# Mutations in a minibinder against FliS

The target was the bacterial flagellar secretion chaperone FliS.

Target sequence: MVQTQASNIYHRTAIETAEPIQLIILCYDAAINDLKRAAELHERREMNEAYRKIRHAQDIITELLVDLDYERGGDIARSLNRLYNFILRQLIGINSREDTSIYDHLVRILSELRDGWEAIRLSPSQTPVKVGLLPRNWQASA

Starting binder sequence: MRSEEEREFLEEIIEFLEELVDGSEDPVEREMIRRMVEGVYEQLKDSGSPRLIRRARRLLRRLRR

Structure prediction before any mutation:
């Protein structure tokens, strides 16, 4: 109960160095890097490797989607749900497209969101929304 | 030059962002949506699609509170 650091114990790295929003940003960065690499591989017609990068990005985004806390996050969590599902739908068919600029557009959207999370992390704001944007498994009490 | 696939994708993003703005009242959510719209707007400026550019610009105006 006085174990605010107990929620950090569930994730060893988060307990020692990283804030929960920092973990979200790392997920975004990983997905972004996957899609950038997939675009390069797609342009070189290395489609098996491109597919593996796309799959990894999908897994990351699915994890972000599943961990949304709708009770605490409210409208923002619902909007992120719609956004993550939109991105996942775009990724399903992306490897069959001839125009690889679509990768760049998805990267741009994720990068803008990532920068939005960074702005929240650096803000001294006490808005309740900040708590609701964290994945459920980073919220201490049950 | 932009392809038809790219144009259709950008239009789909704009439609999606319009729906998000319609439902948004939270300042943090609106700021995150605004960032996405700005990113799409910059990509549209090179496309030569006046209709999509106008839609994105209108969204930015709606988000400037």
């Amino acid at each position: 109960m006085v174990q605010t650091q107990a929620s950090n114990i569930y994730h060893r790295t988060a307990i020692e160095t990283a804030e929960p929003i920092q973990l979200i940003i790392l997920c975004y960065d990983a997905a972004i890097n996957d899609l950038k690499r997939a675009a390069e591989l797609h342009e070189r017609r290395e489609m098996n490797e491109a597919y593996r990068k796309i799959r990894h990005a999908q897994d990351i985004i699915t994890e972000l989607l599943v961990d949304l806390d709708y009770e605490r996050g409210g409208d923002i969590a619902r909007s992120l749900n719609r956004l993550y599902n939109f991105i996942l739908r775009q990724l399903i068919g992306i490897n069959s497209r001839e125009d690889t600029s679509i990768y760049d557009h998805l990267v741009r959207i994720l990068s803008e969101l990532r920068d939005g999370w960074e702005a929240i992390r650096l803000s001294p704001s006490q808005t309740p929304v900040k708590v609701g944007l964290l994945p459920r498994n980073w919220q201490a009490s049950a | 030059m932009r392809s038809e696939e790219e144009r259709e994708f950008l239009e789909e993003i704009i439609e999606f962002l319009e729906e998000l703005v319609d439902g948004s009242e939270d300042p943090v959510e609106r700021e995150m949506i605004r960032r996405m719209v700005e990113g799409v707007y910059e990509q549209l400026k090179d496309s030569g699609s006046p209709r999509l550019i106008r839609r994105a610009r209108r969204l930015l105006r709606r988000l400037r509170r």

All structures and binding outcomes described here were predicted by computation, not measured.

## Glu6Tyr + Leu20His + Met32Trp

The predicted verdict on Glu6Tyr + Leu20His + Met32Trp was greatly reduced binding. In the binder's first helix, Glu6 had hydrogen-bonded to the target's His105, close to the like-charged Asp99, and Leu20 had rested against the target's Ser79. Met32, in the second helix, had packed against the target's Leu113 and Trp117.

The variant could not be placed reliably on FliS, so its new contacts were unknown. Crowding by the larger rings or the added polarity at position 20 could have been responsible. The starting design remained the baseline, the best design so far, against which the next variant was compared.

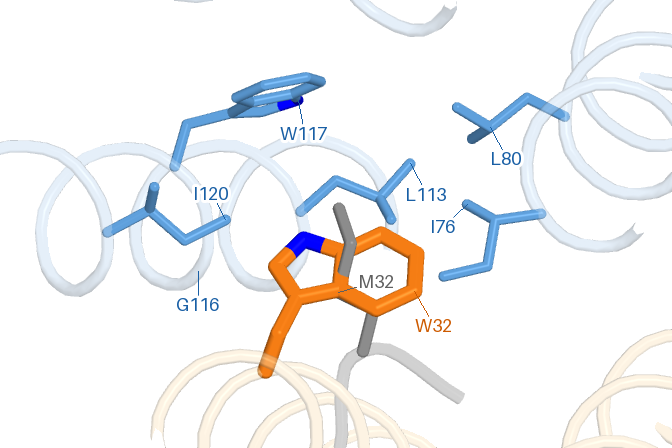
Met32Trp near target residues including Leu113 and Trp117, with the old side chain in gray, the new one in orange and the target's residues in blue. Throughout, dashed lines are the polar contacts of just the one model drawn; the text counts only contacts that most of the models share.

## Glu5Leu

Glu5Leu pushed predicted binding downward. Near the start of the binder's first helix, Glu5 had lain against the target's Arg97 and hydrogen-bonded to the backbone of Asp99. A leucine side chain cannot form that bond and is a poor match for a charged loop. This may explain the decline, although the variant gave no trustworthy pose to confirm it. Glu5 was retained.

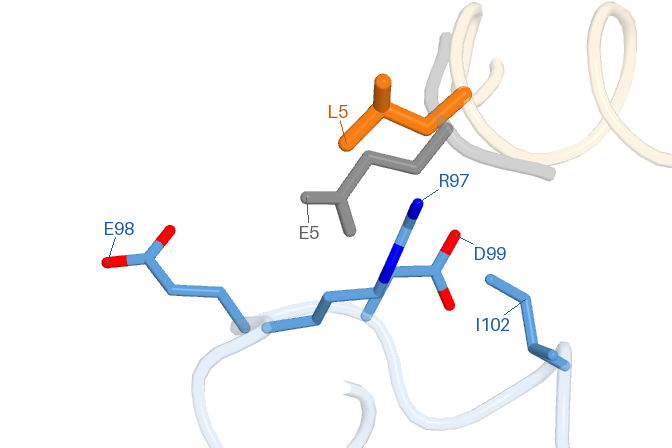
Glu5Leu beside the target's Arg97, Glu98 and Asp99.

## Gln43Asp

There was reason to expect that Gln43Asp would strengthen binding. Gln43, in the binder's second helix, had hydrogen-bonded to the target's His105 and leaned on both His105 and Arg108. Aspartate preserved the His105 interactions and formed a salt bridge with Arg108. Pairing that positive charge probably outweighed the loss of a contact between the binder's Val28 and the target's Ile120. This variant became the baseline.

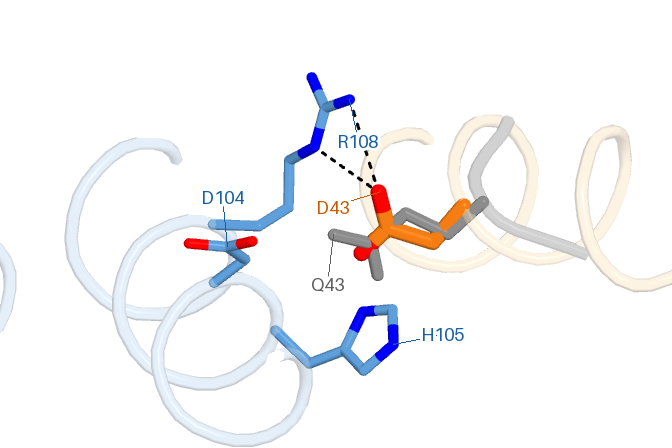
Gln43Asp with the target's His105 and Arg108.

## Phe9Trp + Ile13Met + Glu29Tyr

The Phe9Trp + Ile13Met + Glu29Tyr variant was predicted to be detrimental to binding. In the binder's first helix, Trp9 kept the phenylalanine's contacts with the target's Gln90, Ile102, His105 and Leu106, while also reaching Phe86 and hydrogen-bonding to Gln90. Met13 touched the target's Phe86 and Ile109, as isoleucine had. In the second helix, Tyr29 kept the hydrogen bond to the target's Ser79 and removed a negative charge from beside Asp75.

These local changes looked harmless or helpful, but the binder's Glu5, Leu20 and Val28 lost interactions with the target's Asp99, Arg82 and Ile76, respectively. The larger side chains may have shifted the binder, though no single mutation could be blamed. None was kept.

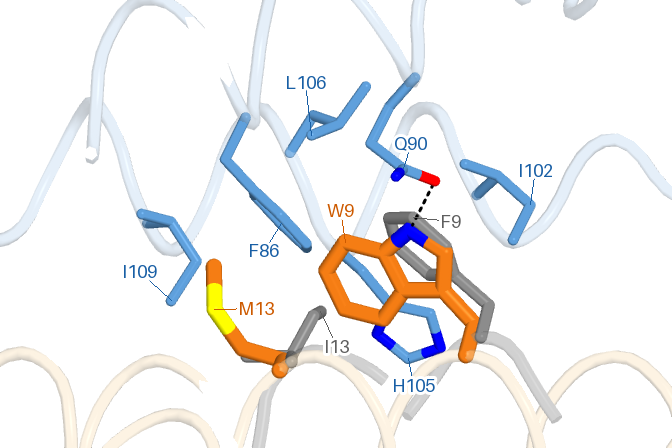
Phe9Trp and Ile13Met among target residues including Phe86, Gln90 and Ile109.

## Phe9Trp + Asp26Met + Arg35His

For Phe9Trp + Asp26Met + Arg35His, the computed verdict was sharply reduced binding. Besides enlarging position 9, this variant replaced the binder's loop residue Asp26, which touched the target's Ile76, and the second-helix Arg35, which lay along the target's Glu112 and Gly116. Histidine is shorter than arginine and usually uncharged, so it may have suited the acidic Glu112 less well. No dependable complex emerged to test that idea, and the baseline stood. Tryptophan at position 9 had again accompanied a decline, but had not been tried alone.

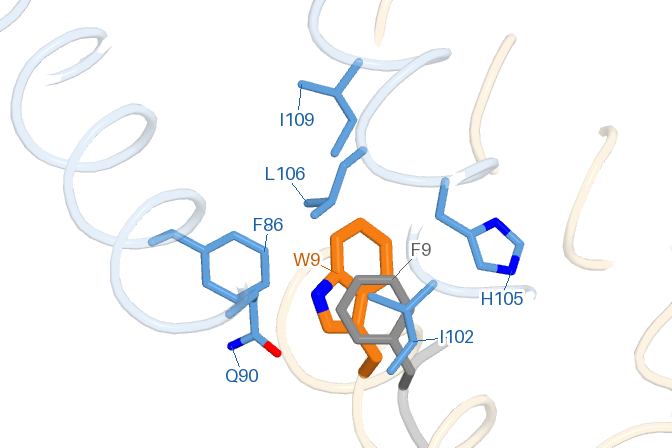
Phe9Trp with target residues including Phe86, Ile102, His105 and Leu106.

## Ile13Phe

Ile13Phe moved predicted binding upward. Both the old and new side chains projected from the binder's first helix onto the target's Phe86 and Ile109. The broad aromatic ring plausibly covered this hydrophobic surface more fully. The neighboring binder residue Glu12 also gained a salt bridge with the target's Arg89, while the binder's Arg35 lost touch with Gly116. The benefit may therefore have been partly indirect. Phe13 joined the baseline.

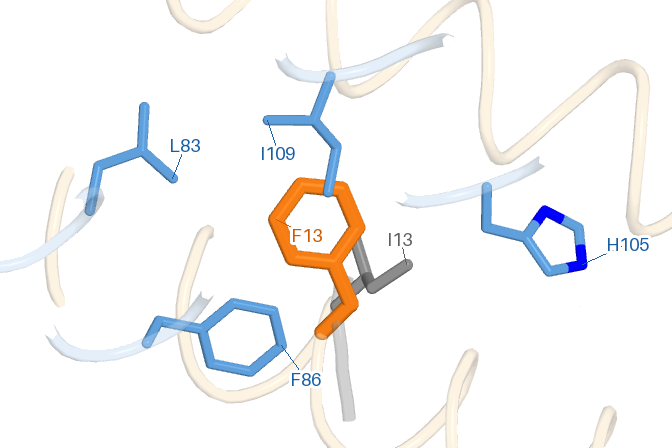
Ile13Phe facing the target's Leu83, Phe86 and Ile109.

## Phe13Trp + Gly39Tyr + Asp43Trp

Phe13Trp + Gly39Tyr + Asp43Trp was expected to make binding much weaker. The binder's Trp13 still met the target's Phe86 and Ile109 and extended to Leu83. In the second helix, Tyr39 leaned on the target's Arg108, but the backbone hydrogen bond that Gly39 had made to it disappeared. Trp43 touched the target's His105 without the aspartate's hydrogen bond or its salt bridge to Arg108.

Specific polar interactions had thus been exchanged for bulk. That was a likely cause of the decline, although the individual effects could not be separated. The variant was set aside.

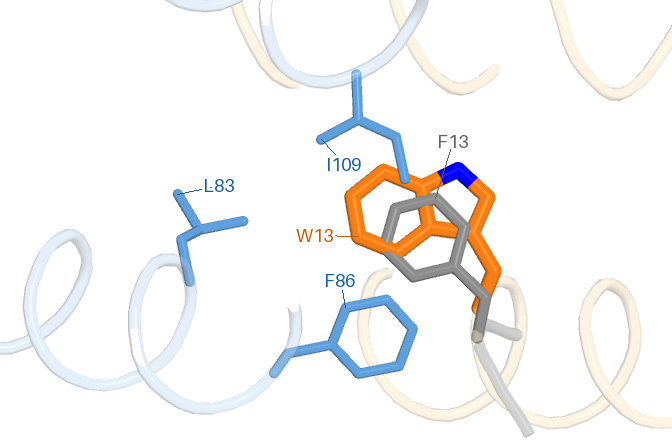
Phe13Trp beside the target's Leu83, Phe86 and Ile109.

## Met36Ala

Met36Ala was computed to be detrimental. From the binder's second helix, Met36 had reached the target's Leu83 and Ile109, whereas alanine made no consistent contact and presumably left a gap in this setting. The binder's Glu12 also drew away from the target's Phe86, and Gly39 lost its backbone hydrogen bond to the target's Arg108. The baseline kept methionine.

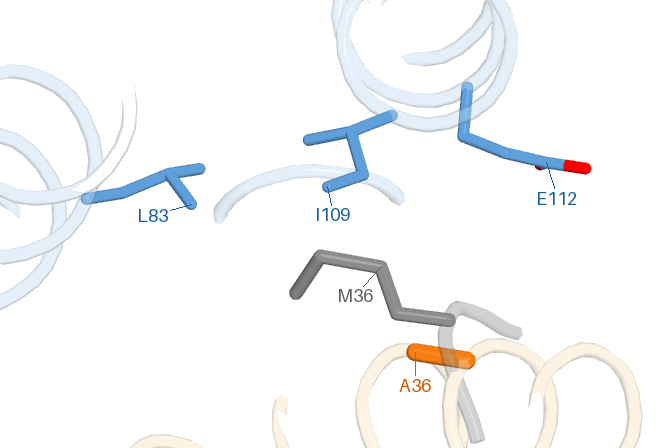
Met36Ala near the target's Leu83, Ile109 and Glu112.

## Arg35Lys

The predicted verdict on Arg35Lys was essentially unchanged binding. In the binder's second helix, arginine had rested against the target's Glu112, which lysine only grazed. Either the contact contributed little or keeping a positive charge nearby was sufficient. Arg35 stayed.

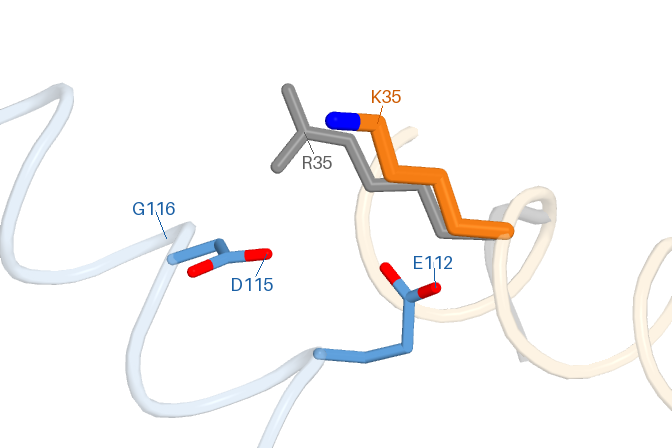
Arg35Lys with the target's Glu112, Asp115 and Gly116.

## Arg2Leu

Arg2Leu left predicted binding about where it was. Arg2, in the binder's N-terminal loop, had only brushed the target's Asp99, and leucine found no lasting partner. New hydrogen bonds from the binder's Glu5 to the backbone of the target's Glu98, and from Glu6 to the target's Ser101, brought no evident benefit. The baseline was unchanged.

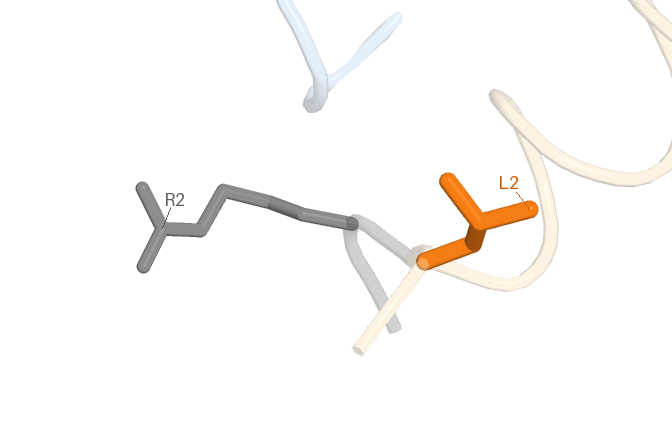
Arg2Leu, with the old binder superimposed on the new pose and no target residue near enough to draw.

## Arg2His

Arg2His was expected to make binding neither stronger nor weaker. Like leucine, histidine made no persistent contact with FliS, and the binder's Glu6 again hydrogen-bonded to the target's Ser101. Tolerance of such different side chains suggested that position 2 lay outside the working interface. The mutation was not adopted.

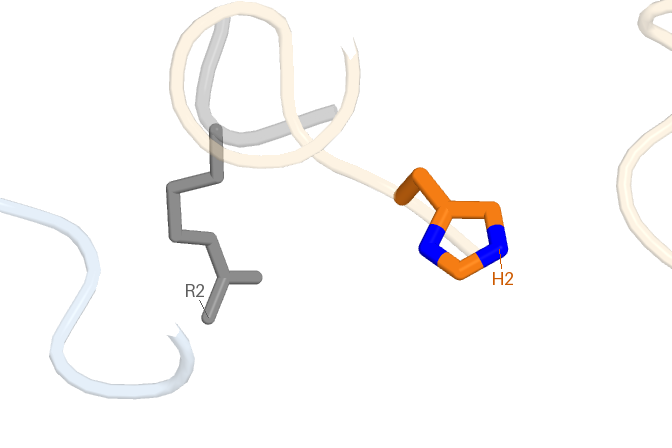
Arg2His, shown by overlaying the old binder on the new pose, with no target residue within drawing range.

## Arg2Leu + Leu10Phe + Phe16Ile

The Arg2Leu + Leu10Phe + Phe16Ile variant was predicted to be beneficial. The binder's Leu2 again stayed clear of the target. In the first helix, Phe10 took over the leucine's contact with the target's His105, while Ile16 kept the phenylalanine's contacts with Arg82 and Phe86 but no longer reached Leu83. The binder's Leu20 now met Leu83, and Phe9 reached the target's Ile109. Some interactions of the binder's Glu5 and Glu6 were lost.

Because Arg2Leu alone had been neutral, the gain probably came from position 10, position 16 or both. An aromatic ring may have suited His105, or the smaller Ile16 may have let the helix settle. All three mutations entered the baseline.

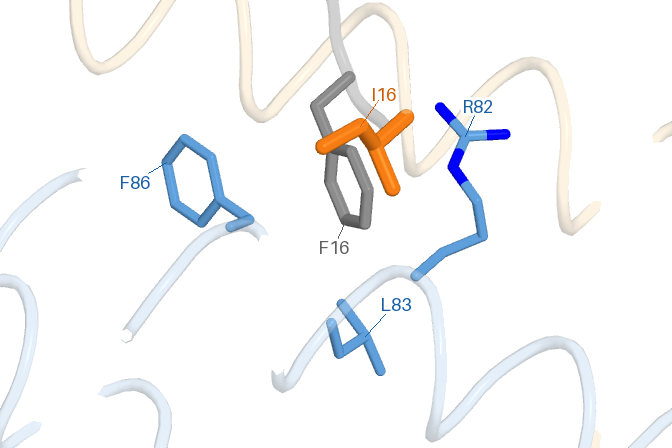
Phe16Ile beside the target's Arg82, Leu83 and Phe86.

## Glu19Ile

The computed verdict on Glu19Ile was reduced binding. Glu19, in the binder's first helix, had formed a salt bridge with the target's Arg82. Isoleucine still touched the arginine but could not pair with its charge, and the binder's Ile16 lost contact with it too. Hydrophobic contact appeared to be an inadequate substitute, so Glu19 was retained.

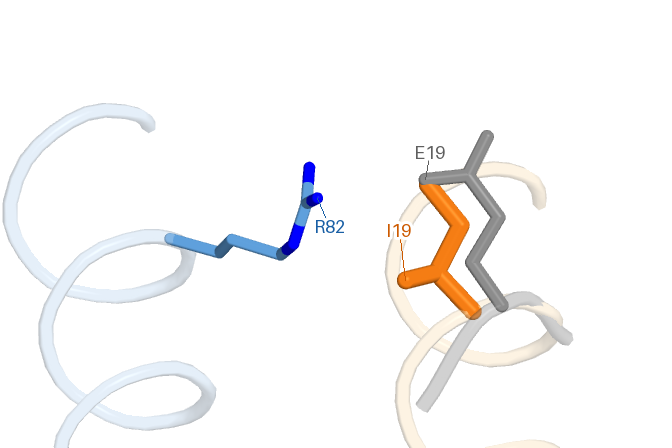
Glu19Ile next to the target's Arg82.

## Glu12Lys

Glu12Lys drove predicted binding steeply downward. The binder's first-helix Glu12 had packed against the target's Phe86 and formed a salt bridge with Arg89. Lysine lost the bridge and scarcely reached Phe86, and the binder's Ile16 again parted from the target's Arg82. Reversing the charge probably turned attraction into repulsion, which would account for the size of the penalty. The baseline kept Glu12.

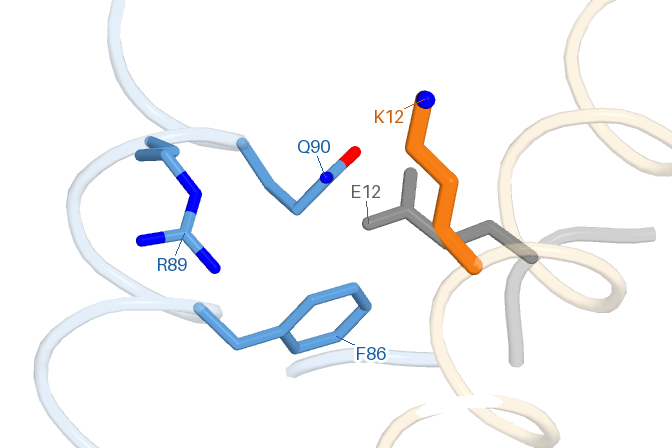
Glu12Lys with the target's Phe86, Arg89 and Gln90.

## Ile16Tyr + Gly23Ser + Asp26Thr

There was reason to expect much weaker binding from Ile16Tyr + Gly23Ser + Asp26Thr. The binder's Tyr16 contacted the target's Arg82 and Phe86, just as isoleucine had. At the end of the first helix, Ser23 lost the glycine's faint contact with the target's Asp75, and in the following loop Thr26 lost the aspartate's contact with Ile76. The binder's Glu25 now lay near the like-charged Asp75.

The turn between the helices may have been disturbed, but the contacts did not clearly explain so large a drop. These mutations were discarded.

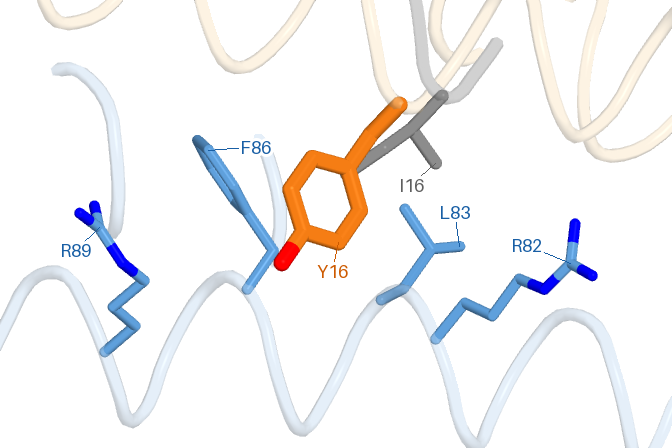
Ile16Tyr among the target's Arg82, Leu83, Phe86 and Arg89.

## Met32Leu + Met36Ala

Met32Leu + Met36Ala was computed to be beneficial. In the baseline's second helix, Met32 had only skimmed the target's Leu113, whereas leucine packed against Gly116, Trp117 and Ile120. Ala36 gave up the methionine's packing on the target's Leu83 and Leu113, making only glancing contact with Glu112 and Leu113. Meanwhile, the binder's Phe13 reached Leu83, and its Glu6 and Glu29 regained packing against the target's His105 and Ser79, respectively.

Met36Ala alone had lowered predicted binding in an earlier baseline, so its effect apparently depended on its surroundings. The smaller residue may have made room for Leu32 to seat while Phe13 covered Leu83. Alternatively, Leu32 may simply have outweighed the alanine's cost, since Met32Leu was not tried alone. The pair was carried forward.

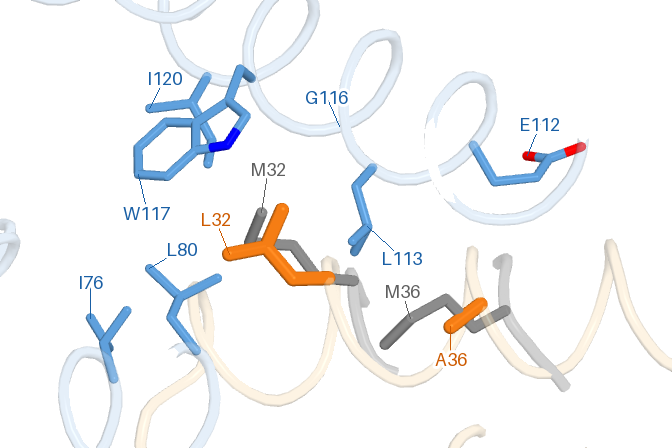
Met32Leu and Met36Ala facing target residues including Leu113, Gly116, Trp117 and Ile120.

## Val28Ile

The predicted verdict on Val28Ile was little change in binding. Early in the binder's second helix, both side chains contacted the target's Ile76 and Ile120, suggesting that valine was already large enough. Elsewhere, the binder's Glu12 gained a hydrogen bond to the target's Gln90, while its Glu38 came near the like-charged Glu112. Val28 stayed.

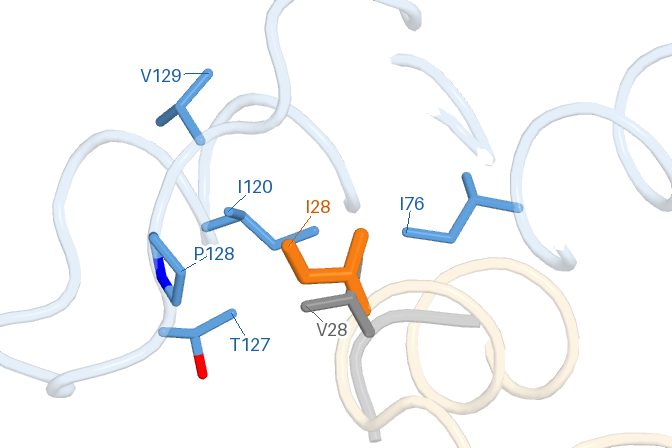
Val28Ile with target residues including Ile76 and Ile120.

## The resulting design

The best design carried Arg2Leu + Leu10Phe + Ile13Phe + Phe16Ile + Met32Leu + Met36Ala + Gln43Asp. It was predicted to bind far better than the starting design, and its interface was modelled with confidence.

Final binder sequence: MLSEEEREFFEEFIEILEELVDGSEDPVERELIRRAVEGVYEDLKDSGSPRLIRRARRLLRRLRR

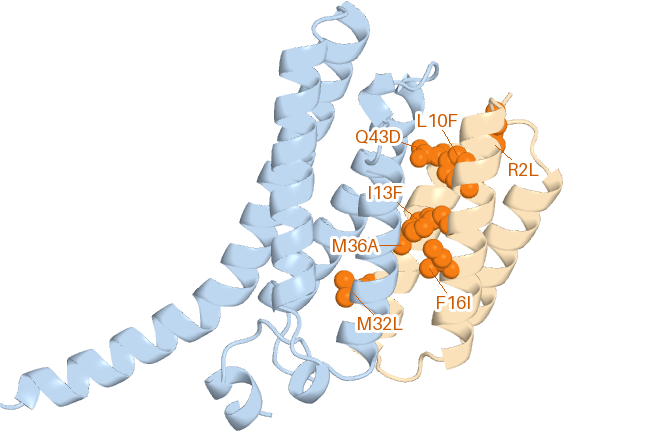
The final complex, with the target in pale blue, the binder in pale orange and the side chains that differ from the start as orange spheres.

## What the predictions favored against FliS

The predictions favored a hydrophobic strip along the binder's first helix. Phe9 and Phe13 covered the target surface around Phe86 and Ile109, Phe10 met the target's His105, and Ile16 and Leu20 continued the strip toward the target's Arg82 and Leu83. On the second helix, a branched aliphatic residue at position 28 and leucine at 32 suited the patch formed by the target's Ile76, Trp117 and Ile120. Alanine at 36 was favored only in a design that also had Leu32.

Around this core, the predictions favored acidic binder residues facing the target's arginines: Glu12 for Arg89, Glu19 for Arg82 and Asp43 for Arg108. Glutamate was also preferred to leucine at binder position 5, whereas position 2 was permissive and position 35 accepted either arginine or lysine.

The clearest changes to avoid were removing or reversing the acidic charges that paired with those arginines. Every variant that introduced tryptophan or tyrosine, or replaced the binder's loop residue Asp26, also had weaker predicted binding, although those mutations were only ever made in combinations.